# A minibinder against a Bacillota HEAT repeat protein

The surface covered by this binder is mostly helical. One side combines aromatic side chains with a loop near the start of the target chain, the other mixes apolar and charged residues, and histidines and a tryptophan lie between them. The target is a HEAT repeat domain-containing protein from Bacillota, possibly a single domain of it, and the binder has 82 residues in four helices.

Target sequence: MELIQEYLSLVTDVVFPKEFSEKAYFADFSKEHNRKVTRMRKIAAEIEQKYPELKSEFCKMLSHENAGVRIWVAHHVLEVMNCDKSYRKAALKEIRNQARTDKTANGFGEKVWLKEWYKSHPKDRWI

Starting binder: NEKALEAAKKYAERLIERMSEAFGDDDDFSELFDEALEFLEDAKTLEEVFKLVISLFNFFARDQEYMEEVEEIAEEVDEELE

Predicted complex (target, then binder):
């Protein structure tokens, strides 16, 4: 499977996890969730290190119709990859937008992430 | 089911407490946990509790060291409340 398609498949599962039930065990869910996210990070790193020709296709997912896909891609563009300033700007814009508009705990998590990110990357406030 | 909701809220509350013990020295993370407890208090359905827990896992899954610690915390909470 192509790396981009594998990433998209994994992130789709991460965004829309199976329903918890009366017998849900958070540890089992956490392990499977973390396994998928770890593979997603490895895919992003592999594209950066070995397949730079795929970076533009990866970054085009910043325009994906699904907000959950956009937010995961945005974080990996900033945290794992070394993308051009235009892509970094688009990724930060997506995170800022979801921090402002998503009224769930996800949106508040993005607000906290931005505060932490700017502490360690103060120049990113300019882009 | 009210029993399932109450059990899920108990797990989520304990999870947040353990996360706060592990990460609460950071003021921004402490603020996250305060907000998470407010969401949990207002939750009326299992789905709302699931979405909150997933949000916390998403937040910490962006950093591999946090991800591993959260996984350990979840195991400890599952064992404690089993």
């Amino acid at each position: 499977m192509e790396l981009i398609q594998e990433y998209l498949s994994l992130v789709t599962d991460v965004v829309f996890p199976k329903e918890f039930s009366e017998k849900a065990y958070f540890a089992d869910f956490s392990k499977e969730h973390n396994r998928k996210v770890t593979r997603m990070r490895k895919i992003a790193a592999e594209i950066e290190q070995k397949y730079p020709e795929l970076k533009s296709e990866f970054c085009k997912m910043l325009s994906h119709e699904n907000a959950g896909v956009r937010i995961w891609v945005a974080h990996h563009v900033l945290e794992v990859m070394n993308c051009d300033k235009s892509y970094r700007k688009a990724a930060l814009k997506e995170i800022r937008n979801q921090a402002r508009t998503d009224k769930t705990a996800n949106g508040f998590g993005e607000k906290v992430w931005l505060k932490e990110w700017y502490k360690s990357h103060p120049k990113d406030r300019w882009i | 089911n009210e029993k399932a909701l109450e059990a899920a809220k108990k797990y989520a509350e304990r999870l947040i407490e353990r996360m706060s013990e592990a990460f609460g020295d950071d003021d921004d993370f402490s603020e996250l946990f305060d907000e998470a407890l407010e969401f949990l208090e207002d939750a009326k359905t299992l789905e709302e509790v699931f979405k909150l827990v997933i949000s916390l896992f998403n937040f910490f899954a962006r950093d591999q060291e946090y991800m591993e610690e959260v996984e350990e915390i979840a195991e400890e909470v599952d064992e404690e409340l089993e």

Every structure and binding verdict here is predicted, and none is measured. Each round mutates the incumbent, the best design so far, which gives way only to a variant that outranks it. Mutations always refer to the binder.

## The aromatic contacts and the fourth helix

Round 1 tries Y11F/F59H. Binder Tyr11 rests on target Phe26, and binder Phe59 on target Gly109, Val112 and Trp113. According to the structural model, the pair decreases binding. Phe11 keeps its contact, but His59 leaves Gly109, and binder Arg62 loses its hydrogen bond to target His75. A polar ring may suit this apolar patch poorly.

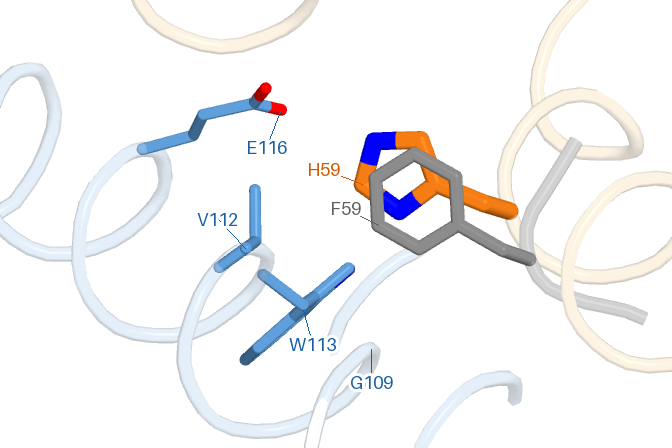
F59H near target Gly109, Val112 and Trp113, with the old side chain gray, the new one orange and target residues blue. These views use one predicted model apiece and draw its polar contacts as dashes; a bond that most other predictions lack is treated as absent in the text.

Round 2, F57M/F59I, changes the same Phe59 along with binder Phe57, which lies against target Phe29 and Ser30. The predicted verdict is detrimental. Met57 keeps both partners, whereas Ile59 reaches only Gly109, suggesting that a short, branched side chain cannot cover the patch.

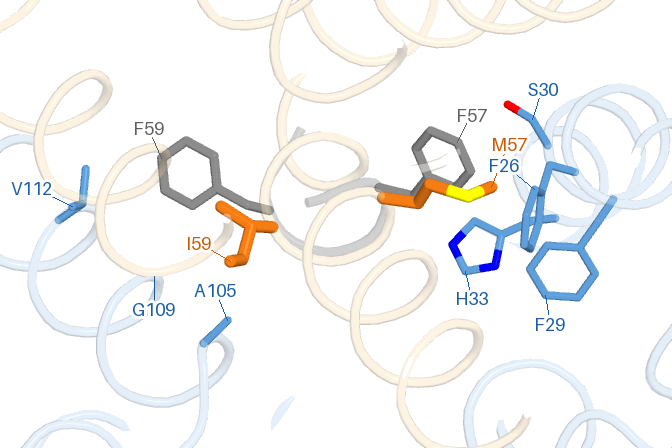
F57M/F59I with target Phe29, Ser30, Gly109 and Val112.

Round 3 is S55T/D78Y. Binder Ser55 hydrogen-bonds to target Asn106, and binder Asp78 to the backbone of target Ala27. Against the incumbent, the variant is predicted to be far weaker. Thr55 keeps its bond, but Tyr78 does not, and binder Ala74 and Glu75 lose touch with Ala27. The bulky ring may displace the fourth helix.

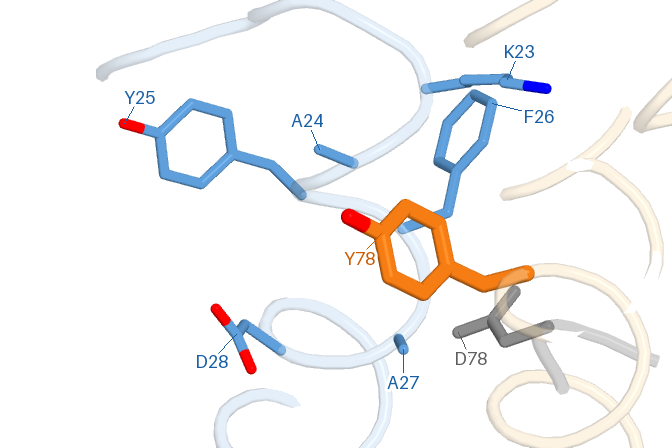
D78Y beside target Tyr25, Phe26 and Ala27.

Round 4, N1L/M67L/D78K, revisits Asp78 and also changes binder Asn1, which grazes target Glu22, and Met67, which contacts target Asn34. Think of it as a large downgrade in predicted binding. Leu1 has no steady partner and Leu67 loses a backbone hydrogen bond to Asn34. Lys78 forms a salt bridge with target Asp28 but, like tyrosine, gives up the Ala27 bond, which a small carboxylate is probably best placed to accept.

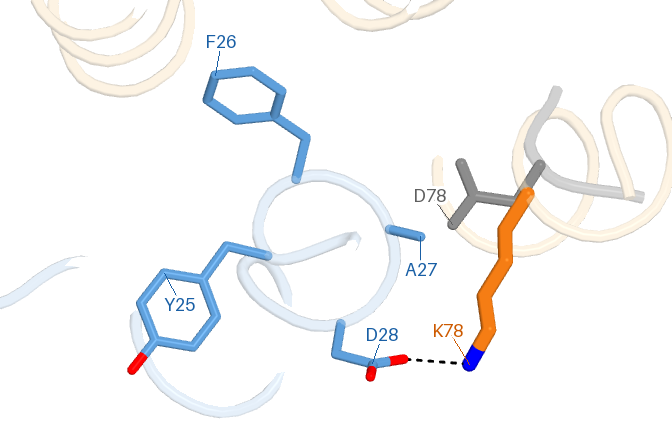
D78K beside target Ala27 and Asp28.

## Target Phe26 and the interface margins

Round 5 tries Y11N/A12L, where binder Tyr11 leans on target Phe26 and binder Ala12 only brushes it. The computed verdict is greatly improved binding, and this becomes the incumbent. Asn11 touches target Ala24 and Phe26, while binder Leu12 and Leu15 both settle against Phe26. The exposed ring seems to gain a better hydrophobic cover, though the two mutations cannot be credited separately.

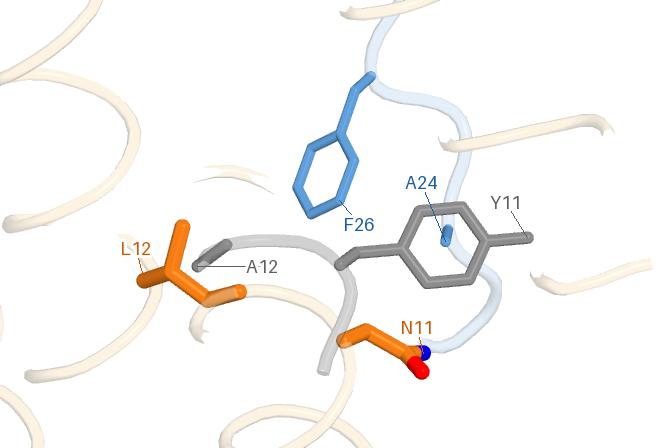
Y11N/A12L with target Ala24 and Phe26.

Round 6 is E71D/L81W. Binder Glu71 lies along target Ser30 and Lys31 and hydrogen-bonds to Asn34, while binder Leu81 skims target Ala24 and Phe26. According to the model, binding decreases. Asp71 bonds to Ser30 and Asn34 but no longer packs, and Trp81 finds no steady partner. The shorter acid may simply bury less surface.

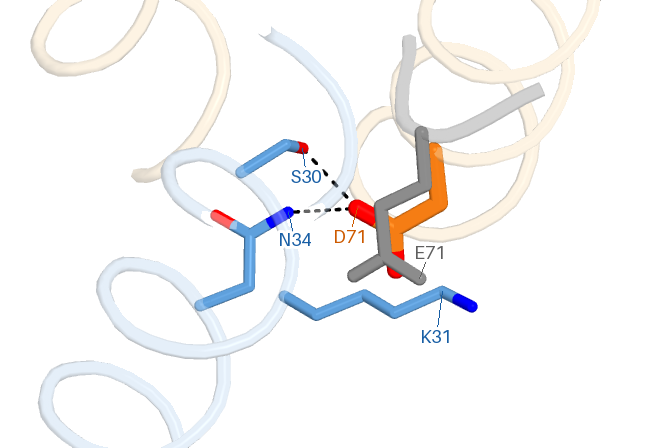
E71D with target Ser30, Lys31 and Asn34.

Round 7 tries D28A/E41K. Binder Asp28 touches target Val112 and pairs with Lys115, close to the like-charged Glu116; binder Glu41 has no steady contact. The variant is scored as inconsequential for predicted binding. Ala28 touches Glu116, Lys41 stays free, and binder Glu31 takes over Lys115, perhaps compensating.

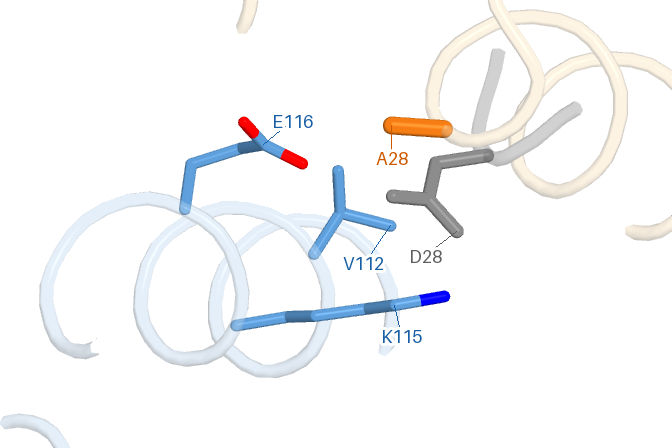
D28A near target Val112, Lys115 and Glu116.

Round 8, D28W/F57H, changes Asp28 again, together with binder Phe57, now against target Phe26, Phe29, Ser30 and His33. Beside the incumbent, its predicted binding is equivalent. Trp28 lies on target Val112 and Glu116. His57 loses Phe26 but hydrogen-bonds to Ser30, so this partly polar site appears to accept either ring.

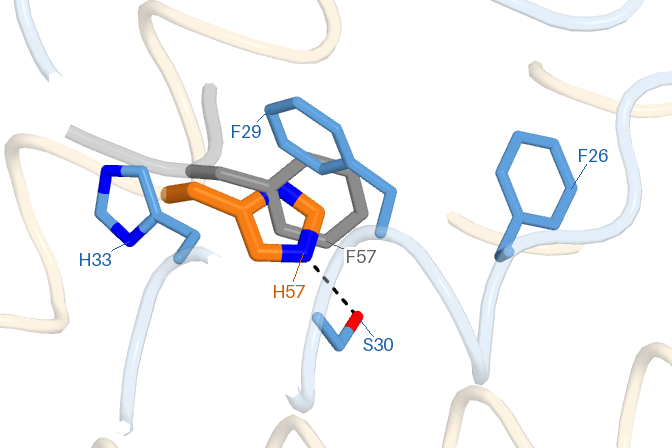
F57H among target Phe26, Phe29, Ser30 and His33.

Round 9 is N11D/L15E. Both original residues touch target Phe26, and binder Asn11 also reaches target Ala24. The prediction is a steep downgrade. Both acids still meet Phe26, but the Ala24 contact goes. Carboxylates are costly to strip of water, which probably makes them a poor cover for an aromatic ring.

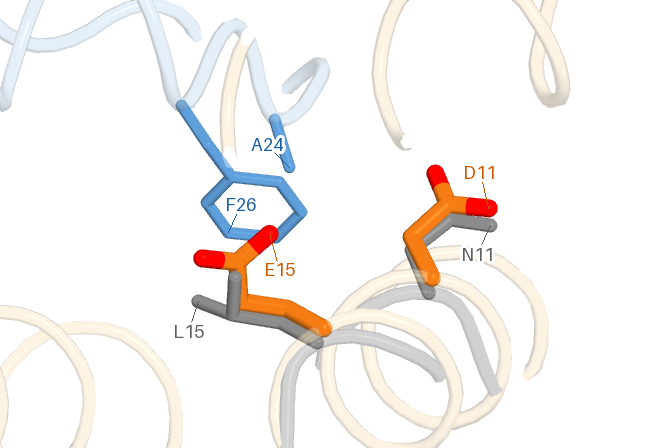
N11D/L15E with target Ala24 and Phe26.

## The second and third helices

Round 10 tries N11R/F39M/I54L. Binder Asn11 touches target Ala24 and Phe26, binder Phe39 covers target Lys103, Thr104 and Ala105, and binder Ile54 meets target Pro17. The predicted verdict is improved binding, and all three mutations are carried forward. Arg11 keeps Phe26, Met39 keeps Thr104 and Ala105, and Leu54 reaches target Phe29 as well as Pro17. Leucine may fill this hydrophobic corner better, although its contribution is not isolated.

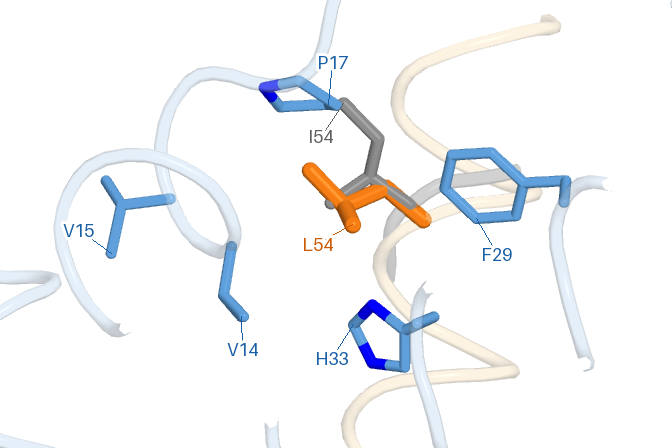
I54L with target Pro17 and Phe29.

Round 11 is E35K/E41K/S55A. Binder Glu35 rests on target Phe108, binder Glu41 is free, and binder Ser55 hydrogen-bonds to the side chain and backbone of target Asn106. According to the model, binding is essentially unaffected. Lys35 still touches Phe108, and Ala55 packs against target Ala105 and Asn106 without either bond. A close fit may matter more here than the hydroxyl.

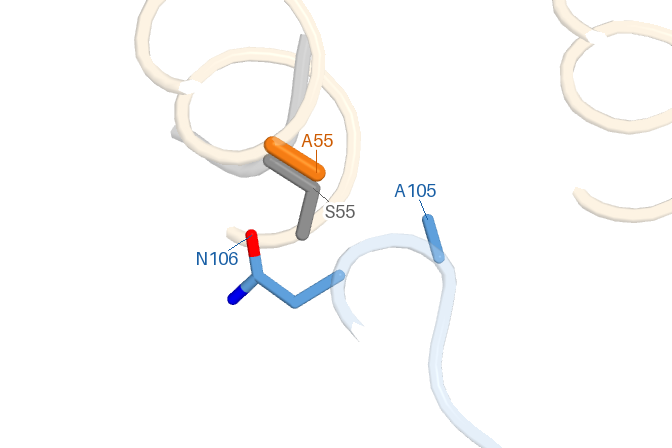
S55A against target Ala105 and Asn106.

Round 12, E35L/F50M/L54W, alters the residues on target Phe108 (binder Glu35), Phe20 (binder Phe50), and Pro17 and Phe29 (binder Leu54). The computed effect is inconsequential. Those contacts persist, Met50 adds target Ser21, and Trp54 reaches target Asn106 and hydrogen-bonds to the Val14 backbone. The contacts do not explain why this brings no gain.

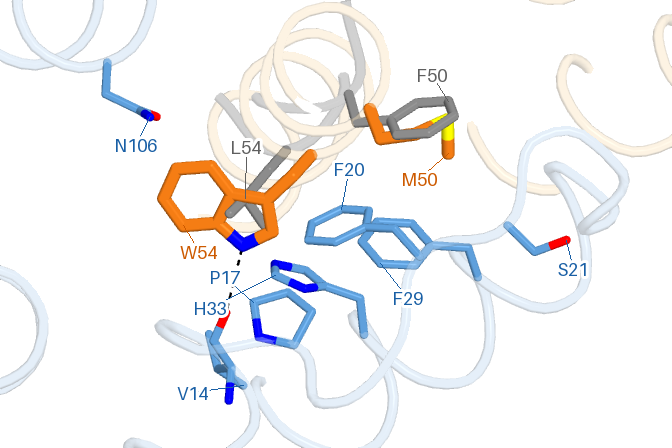
L54W/F50M with target Val14, Pro17, Phe20, Ser21, Phe29 and Asn106.

Round 13 combines D28A/S55A. Binder Asp28 now pairs with target Lys119, still near Glu116, and binder Ser55 bonds to target Asn106. Variant and incumbent come out equivalent in the prediction. The alanines retain only packing contacts, so these polar interactions look dispensable. At position 28, relief from repulsion may offset the lost salt bridge.

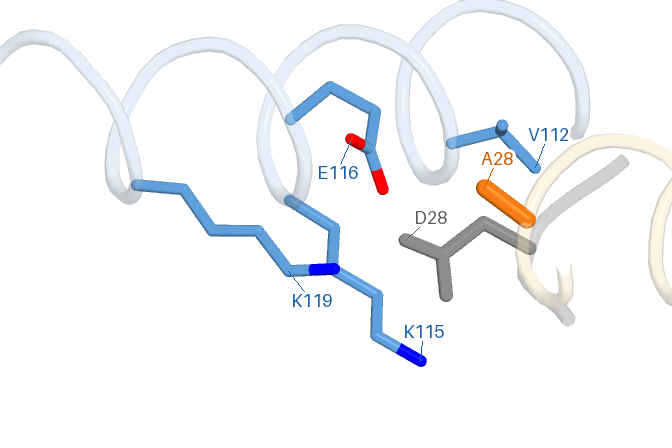
D28A near target Lys115, Glu116 and Lys119.

## Around target Val37 and Trp72

Round 14 tries L32T/F50L/R62K. Binder Leu32 grazes target Phe108, Gly109 and Val112, and binder Phe50 meets target Phe20. Binder Arg62 packs against target Trp72, His75 and Trp113, hydrogen-bonds to His75 and pairs with Glu110, while its backbone bonds to target Arg41. Think of this as a major predicted downgrade. Thr32 touches Phe108, Leu50 moves to target Phe26 and Phe29, and Lys62 barely reaches Arg41 and Glu79. Charge alone seemingly cannot replace a flat guanidinium group that both stacks and donates hydrogen bonds.

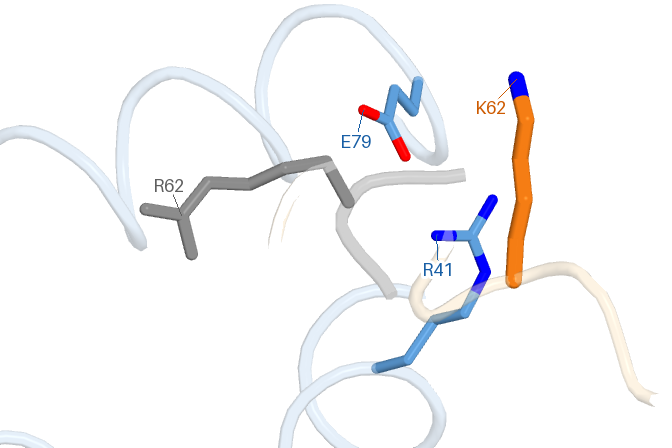
R62K near target Arg41 and Glu79, with the old binder laid onto the new pose.

Round 15, A61I/R62T, changes that arginine and binder Ala61, which sits against target Val37. The predicted verdict is sharply reduced binding. The binder shifts: Ile61 has no steady contact, Thr62 touches only target Arg41, and binder Arg11 and Leu15 leave target Phe26. Crowding at 61, loss of the arginine, or both could be responsible.

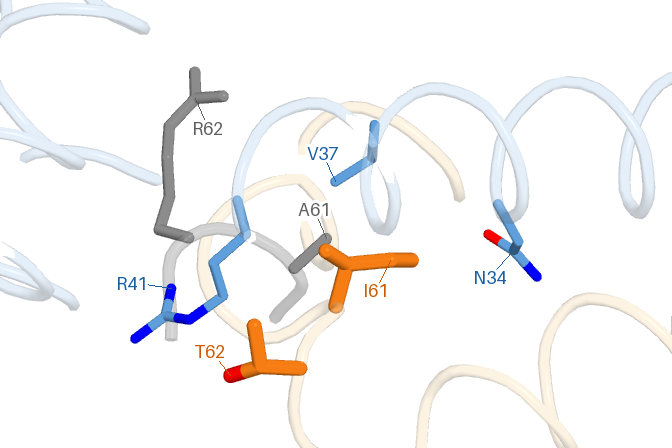
R62T/A61I near target Asn34, Val37 and Arg41, with the old binder laid onto the new pose.

Round 16 is R11P/A61Y/E82M. Binder Arg11, Ala61 and Glu82 touch target Phe26, Val37 and Tyr25, respectively. According to the model, binding decreases greatly. Pro11 keeps Phe26 and Tyr61 adds target Trp72, but Met82 leaves Tyr25 and binder Asn58 loses its hydrogen bond to target Asn106. Proline may disturb the first helix, and tyrosine may crowd the center.

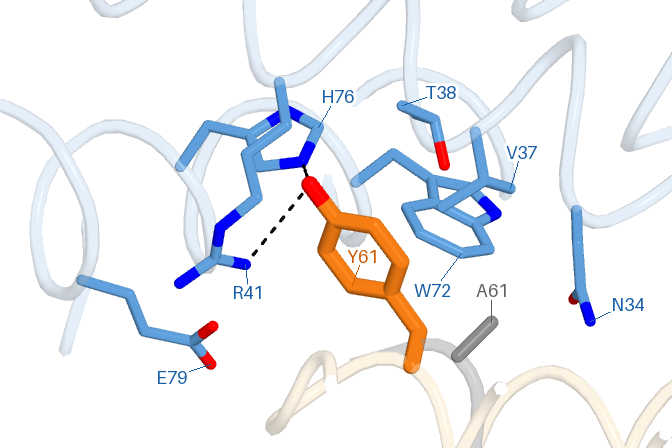
A61Y among target Asn34, Val37 and Trp72.

Round 17 tries E31D/A61L/E71R. Binder Glu31 pairs with target Lys115, binder Ala61 meets target Val37, and binder Glu71 bonds to target Asn34. The predicted verdict is strongly detrimental. Asp31 and Arg71 lose those interactions, Leu61 moves to target His33 and Asn34, and the bond from binder Asn58 to target Asn106 breaks again. Position 61 seems short of room, although no enlargement there is tested alone.

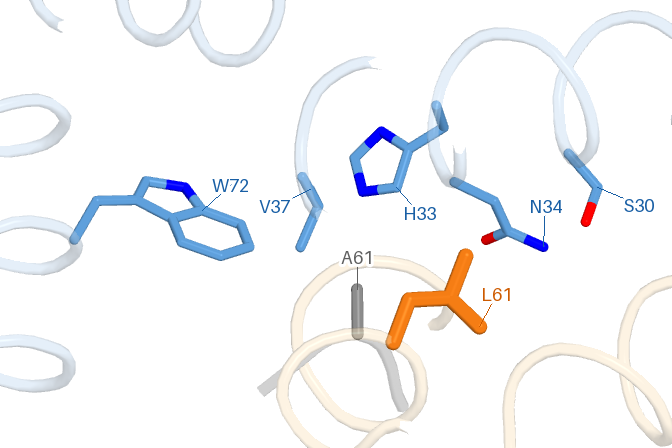
A61L among target His33, Asn34 and Val37.

## Target Asn106 and Phe108

Round 18 is L32Y/S55A. Binder Leu32 lightly touches target Phe108, Gly109 and Val112, and binder Ser55 bonds to target Asn106. Predicted binding is equivalent to the incumbent's. Tyr32 packs against all three of leucine's neighbors while Ala55 gives up the hydrogen bonds, so the extra coverage is either worth little or offset.

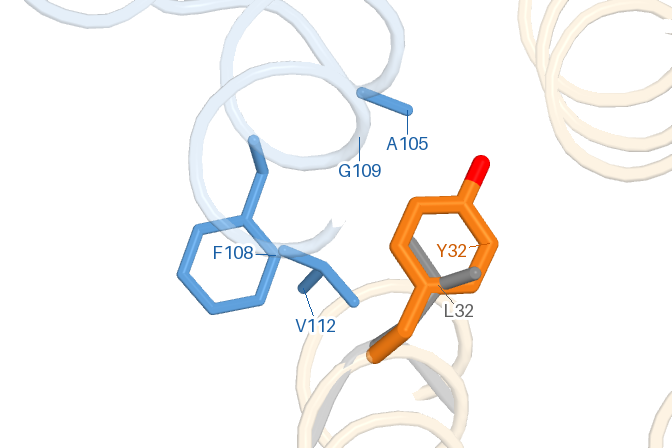
L32Y against target Phe108, Gly109 and Val112.

Round 19, S55A/D63N, pairs the same serine mutation with one at binder Asp63, a loop residue without a steady target contact. Think of it as neutral for predicted binding. Asn63 also stays free and Ala55 keeps its packing, the clearest sign that the serine hydroxyl adds little.

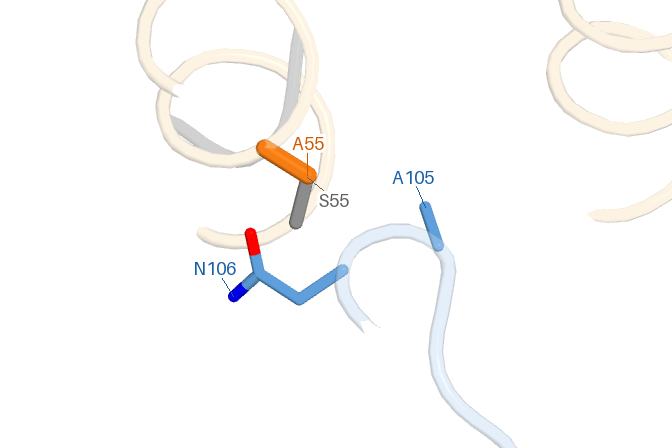
S55A beside target Ala105 and Asn106.

## The whole interface

The best design comes from round 10 and differs from the start by Y11R/A12L/F39M/I54L. It is predicted to bind far better than the starting binder, with a confidently modelled interface.

Final binder: NEKALEAAKKRLERLIERMSEAFGDDDDFSELFDEALEMLEDAKTLEEVFKLVLSLFNFFARDQEYMEEVEEIAEEVDEELE

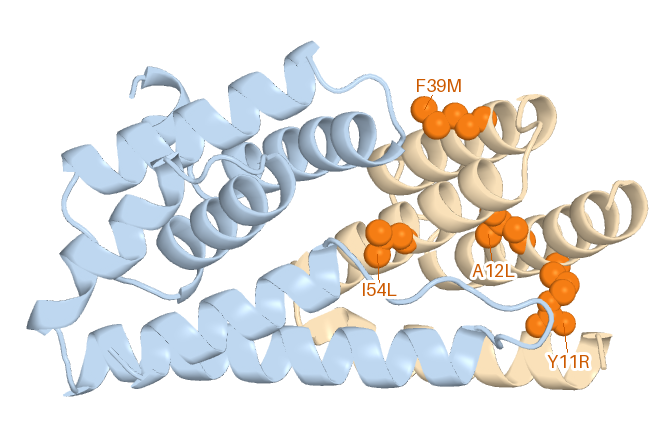
The final complex, with the target pale blue, the binder pale orange and side chains that differ from the start shown as orange spheres.

The predictions, all drawn from combined mutations, favor a hydrophobic cover for target Phe26 from binder Leu12 and Leu15, with asparagine or arginine at 11. In the third helix they favor a sizeable hydrophobic residue at 54, a small one at 55, a ring at 57, phenylalanine at 59 and alanine at 61. Binder Arg62 appears central, reaching target Trp72, His75, Glu110 and Trp113. In the fourth helix, binder Glu71 suits target Asn34, and binder Asp78 suits the backbone of target Phe26 and Ala27.

Binder positions 28, 35, 41 and 63 look tolerant. The changes the predictions disfavor are acids against target Phe26, proline in the first helix, a shorter or more polar residue at 59, bulk at 61, and replacement of binder Arg62, Glu71 or Asp78.